# Mutations in a minibinder against a mycobacterial CdiI-domain protein

The target was the CdiI immunity protein domain-containing protein of Mycobacterium sp. 1245111.1.

Target sequence: MLTDTEIDRVVHRFLNSPYCSDDYAVWPFERRLEGFLKHGGLANLADNGDAFAMIGERVMTYISRQRPRGRG

Starting binder sequence: SPNAEKYKKKILKLLEKPSLSEEEKKELKELAGKFAENANEKEIEEFLEILGEKRKKVKGEQAMNYEMARLYVAAFRRRKRARENQ

Predicted starting complex, target first:
Amino acid sequence: MLTDTEIDRVVHRFLNSPYCSDDYAVWPFERRLEGFLKHGGLANLADNGDAFAMIGERVMTYISRQRPRGRG
Amino acid sequence: SPNAEKYKKKILKLLEKPSLSEEEKKELKELAGKFAENANEKEIEEFLEILGEKRKKVKGEQAMNYEMARLYVAAFRRRKRARENQ
């Protein structure tokens, strides 16, 4: 069971990961997220469809609302 | 599956919009769930590919909405697989 704090922590790690870089620009978003989770020691989240949706949802919300560089 | 095709078409109609309201994003998530519940593996693979191809042809927020649709379909496929042990 993920808390808002845990979700935000995972989302922050993803946004700062190589999976959000140009190295993976050709990958669909959900494949980038899956790769991040599985290789980041969070395979249990990648295999949990509800968790996967929640994390991805939060990432996309961050991206759609404000994604300018340097806005920490 | 005729039900899966219905939900697929509704999803694609929503995604034709350049942006989605919060209510429409909620609807997208609900439709993706209904699609995944009614679709077999082949239909899911085909739809993910269609969404990917359409994503390549748009930019900005619309492209992100295609990615959101792929996210939900992929996520609910995972949930379904866990339940069905496929």

All structures and binding effects were predicted computationally rather than measured.

## Leu71→Phe

Leu71→Phe ranked far lower than the starting binder. Leu71, in the binder's fourth helix, lay against target Phe29, Phe52 and Gly56. The ring kept these neighbors and also reached Glu30, Leu33, Ala53 and Met60, but may have been too bulky or rigid to sit comfortably among them.

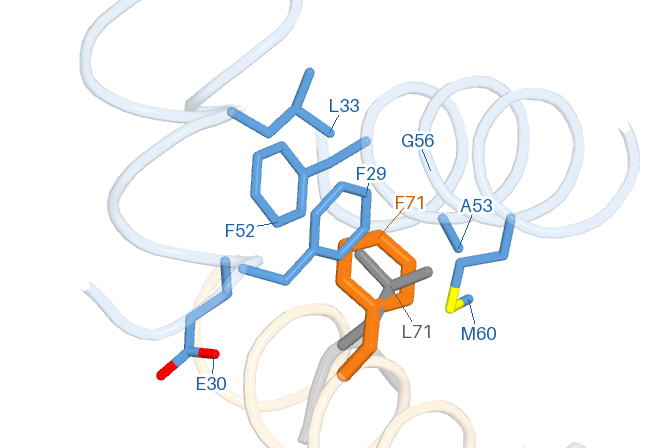
Leu71→Phe near target Phe29, Phe52 and Gly56, with the old side chain gray, the new one orange and target residues blue. Throughout, dashed lines are the polar contacts of just the one model drawn; the description keeps to bonds found in a majority of the models.

## Ala75→Glu

Predicted binding was greatly reduced by Ala75→Glu. One helical turn beyond Leu71, the alanine methyl met target Gly49, Phe52 and Ala53. The candidate could not be placed reliably, possibly because glutamate crowded this close approach and brought negative charge near target Asp50.

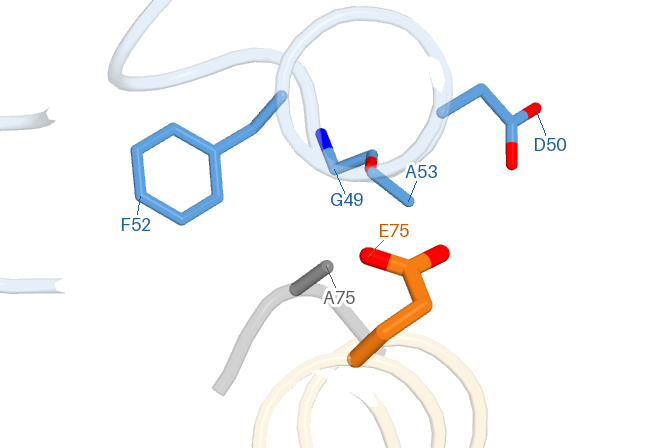
Ala75→Glu with target Gly49, Asp50, Phe52 and Ala53.

## Met64→Phe/Met68→Gln

The Met64→Phe/Met68→Gln candidate ranked worse. Both methionines, in the fourth helix, had touched target Met60, and Met64 also reached Ile63 and Ser64. Phe64 lost Ile63, while Gln68 offered Met60 a more polar partner. Either change could have weakened this hydrophobic patch.

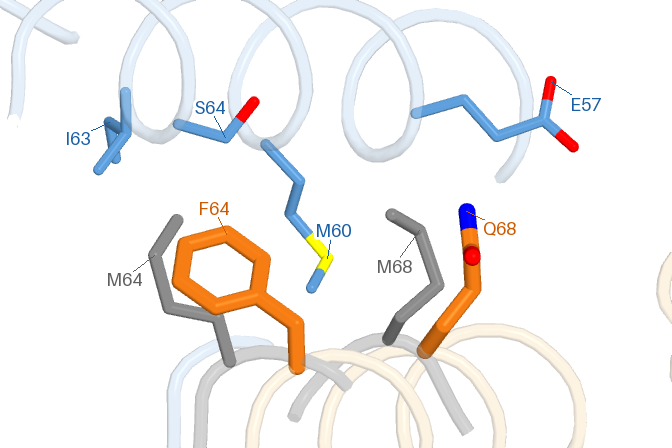
Met64→Phe/Met68→Gln with target Glu57, Met60, Ile63 and Ser64.

## Met68→Arg

Met68→Arg was predicted to be beneficial and entered the parent sequence. Arginine preserved the contact with target Met60, while binder Ala75 lost touch with target Phe52. These contacts did not explain the gain. Positive charge may have suited the target's acidic surface, although Arg68 formed no salt bridge.

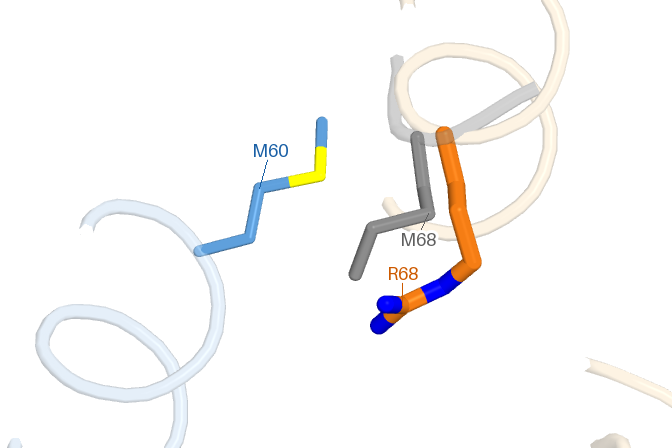
Met68→Arg beside target Met60.

## Arg68→Ala/Arg70→His

Arg68→Ala/Arg70→His ranked lower than the parent sequence. Ala68 only grazed target Met60. Arg70, in the same helix, had rested against target Pro28 and formed a salt bridge with Glu30, whereas the shorter, largely neutral histidine merely touched Glu30. Binder Arg78 took up a salt bridge to Glu30, but Met64 lost target Ile63. The cost could not be divided between the mutations.

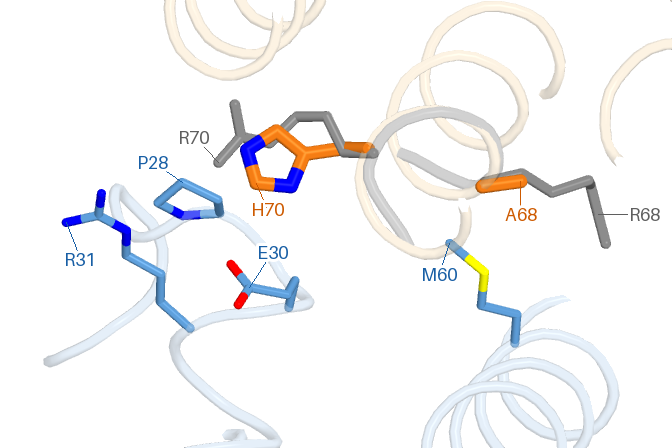
Arg68→Ala/Arg70→His with target Pro28, Glu30, Arg31 and Met60.

## Ala75→Phe

Ala75→Phe was predicted to be strongly deleterious. Alanine had sat against target Ala53, and the ring left the binding mode uncertain. Because an uncharged residue also fared poorly here, limited space seemed a likelier explanation than charge alone.

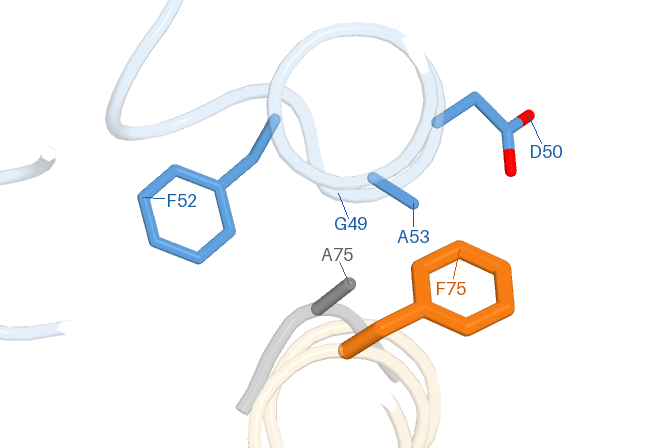
Ala75→Phe with target Gly49, Asp50, Phe52 and Ala53.

## Leu71→Arg/Arg79→His

With Leu71→Arg/Arg79→His, predicted binding fell sharply. No dependable complex was obtained. In the parent sequence, Leu71 lay among target Phe29, Phe52, Gly56 and Met60, a nonpolar setting likely to disfavor a charge. Arg79, two turns further along, made a salt bridge with target Asp50 that histidine would be unlikely to keep. Either mutation might have been responsible.

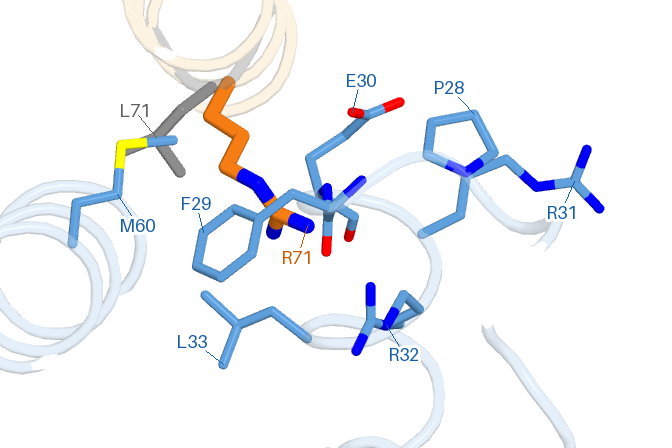
Leu71→Arg, overlaid on the parent pose, with target Phe29, Leu33 and Met60.

## Ala75→Met/Arg78→Ser

The Ala75→Met/Arg78→Ser candidate ranked far worse. Its position on the target was unresolved. Arg78 had formed a salt bridge with target Glu34, hydrogen-bonded to the Ala46 backbone and touched Phe52, all probably beyond serine's reach. However, methionine also added bulk where Ala75 had met target Ala53, so the result did not show that Arg78 was required.

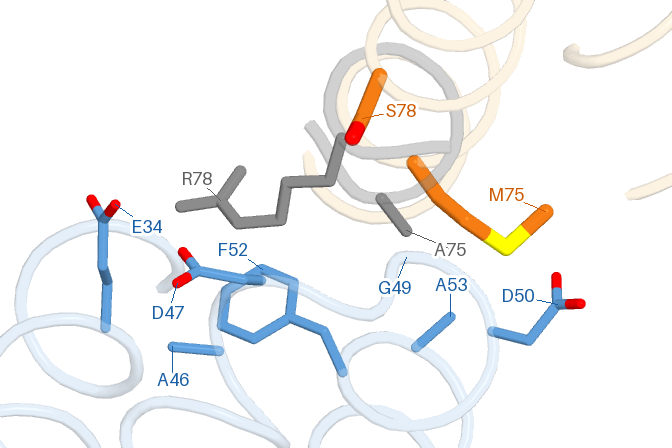
Ala75→Met/Arg78→Ser with target Glu34, Ala46, Phe52 and Ala53.

## Met64→Tyr/Tyr72→Phe

Met64→Tyr/Tyr72→Phe greatly reduced predicted binding. Tyr64 kept target Met60 but, like Phe64 earlier, lost Ile63. In the middle of the same helix, Phe72 still touched target Glu57 but lacked the hydroxyl that had hydrogen-bonded to it. Both losses plausibly contributed, even though binder Ala75 regained target Phe52.

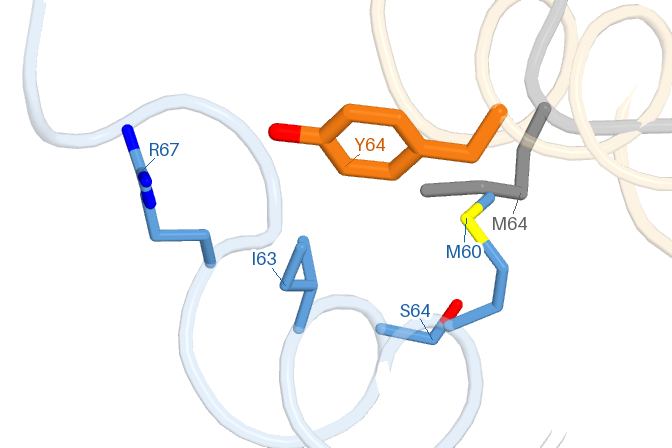
Met64→Tyr with target Met60, Ile63, Ser64 and Arg67.

## Pro18→Glu/Gly52→His

Pro18→Glu/Gly52→His ranked higher, and both mutations were carried forward. Binder position 18, in a loop, made no stable target contact before or after. In the third helix, His52 reached target Pro28, which glycine had not, and binder Arg78 gained a salt bridge with target Glu30. Ring contact with proline may have helped, as may removing a flexible glycine from a helix, but neither mutation was tested alone.

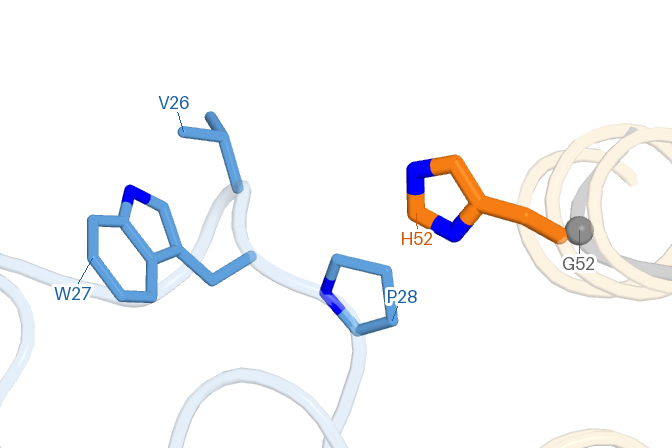
Gly52→His with target Val26, Trp27 and Pro28.

## Ser19→Glu

Ser19→Glu left predicted binding essentially unchanged and was not retained. Neither side chain at this binder loop position engaged the target consistently, which probably explained why the added charge mattered little.

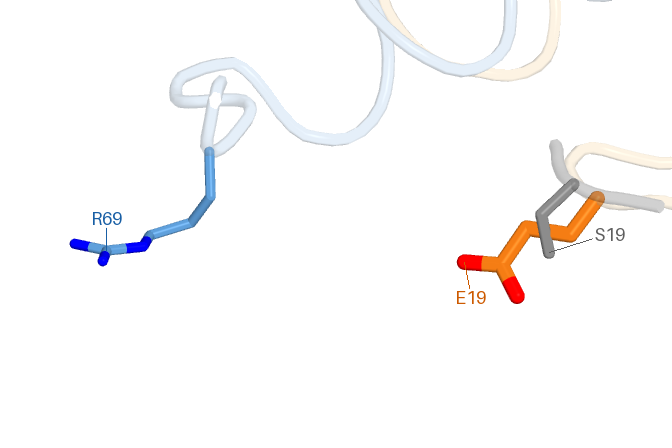
Ser19→Glu with target Arg69.

## Arg78→Ile

Predicted binding improved with Arg78→Ile, which joined the parent sequence. Arginine had made salt bridges with target Glu30 and Glu34 and a hydrogen bond to the Ala46 backbone. Isoleucine gave these up, kept Phe52 and settled against Asp47, Asn48 and Gly49. Binder Glu67 also came close to the like-charged target Glu30. Compact nonpolar contact apparently outweighed the lost polar bonds, whose benefit can be largely offset by competition from water.

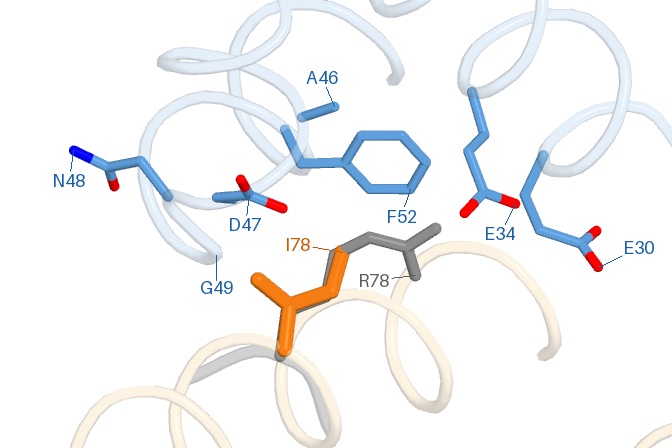
Arg78→Ile with target Glu30, Glu34, Ala46, Asp47, Asn48, Gly49 and Phe52.

## Ala75→Asn

The Ala75→Asn candidate ranked much lower. The methyl group had fitted against target Gly49 and Ala53, and asparagine gave no reliable binding geometry. Together with glutamate and phenylalanine, this suggested that even a modestly larger side chain kept the helices from meeting closely.

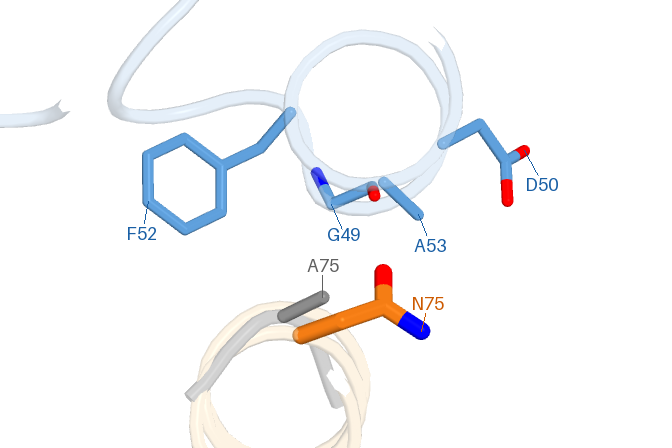
Ala75→Asn with target Gly49, Asp50, Phe52 and Ala53.

## Arg68→Pro

Arg68→Pro was strongly deleterious in the prediction. Proline still touched target Met60, but binder Met64 lost target Ile63, and binder Glu67 lost both its side-chain contact with target Phe29 and its hydrogen bond to that residue's backbone. Lacking an amide hydrogen, proline probably distorted the fourth helix and displaced these neighbors.

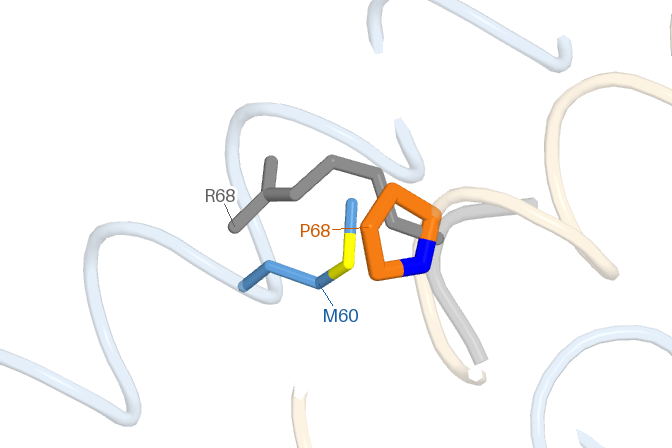
Arg68→Pro beside target Met60.

## Arg68→Glu

Charge reversal by Arg68→Glu reduced predicted binding. Contact with target Met60 persisted, so the contacts offered no direct explanation. Together with arginine's advantage over methionine, the result was consistent with a longer-range preference for positive charge, perhaps arising from target Glu57.

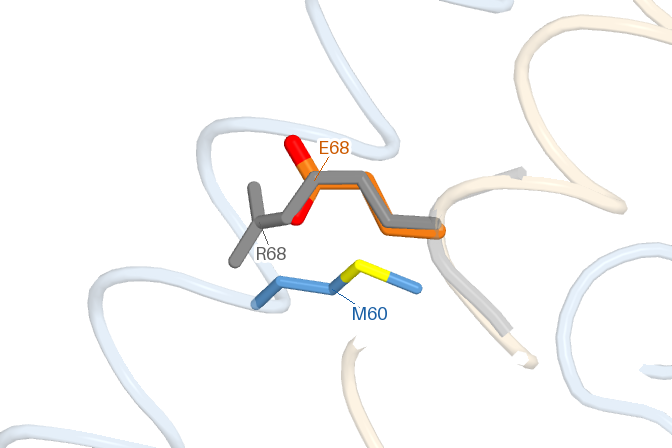
Arg68→Glu beside target Met60.

## Gln62→Asn/Arg70→Tyr

Gln62→Asn/Arg70→Tyr ranked far below the parent sequence. The modelled complex was too uncertain to assign contacts. Gln62, early in the fourth helix, had no persistent target partner, whereas Arg70 had touched target Pro28 and paired with Glu30. Loss of that salt bridge was the more obvious suspect, but asparagine's low helix propensity could also have contributed.

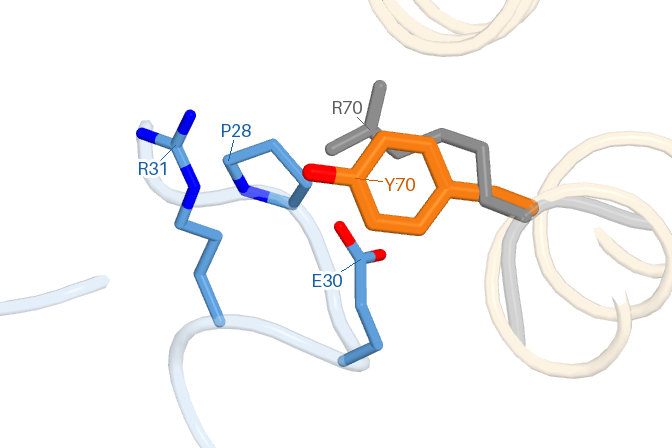
Arg70→Tyr, overlaid on the parent pose, with target Pro28, Glu30 and Arg31.

## Final design and the target's preferences

The best design carried Pro18→Glu/Gly52→His/Met68→Arg/Arg78→Ile. It ranked far higher than the starting binder, and its interface was predicted with confidence.

Final binder sequence: SPNAEKYKKKILKLLEKESLSEEEKKELKELAGKFAENANEKEIEEFLEILHEKRKKVKGEQAMNYERARLYVAAFRIRKRARENQ

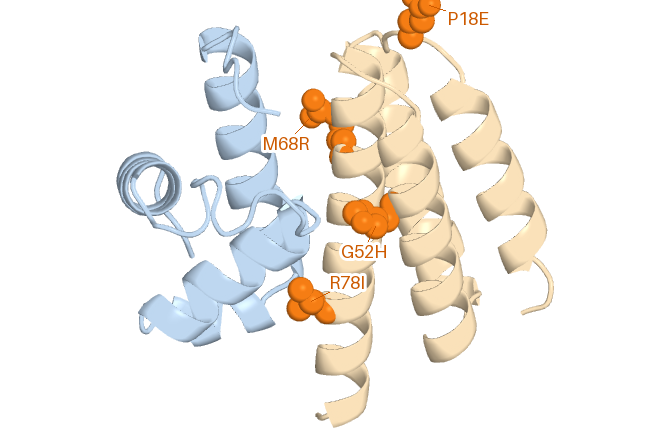
The final complex, with the target pale blue, the binder pale orange and side chains that differ from the start shown as orange spheres.

The predictions favored an unbroken fourth helix with closely fitted nonpolar side chains. These were leucine at binder position 71 against target Phe29, Phe52 and Gly56, alanine at 75 against Gly49 and Ala53, and isoleucine at 78 against Phe52 and Asp47 to Gly49. Around target Met60, they favored arginine at binder position 68 and, on the evidence of paired mutations only, methionine at 64, which also reached Ile63.

Polar contacts complemented these, although none of the following was tested in isolation. Binder Arg70, Arg79 and Lys29 formed salt bridges with target Glu30, Asp50 and Glu57, respectively. Binder Tyr72 hydrogen-bonded to target Glu57, and binder Glu67 to the target Phe29 backbone. Binder His52, adopted together with Glu18, extended the interface at target Pro28.

The predictions argued most clearly against larger residues at binder position 75, phenylalanine at 71, and proline or negative charge at 68. Less conclusively, they disfavored aromatic rings at 64, charge at 71, and replacement of Arg70, Tyr72 or Arg79.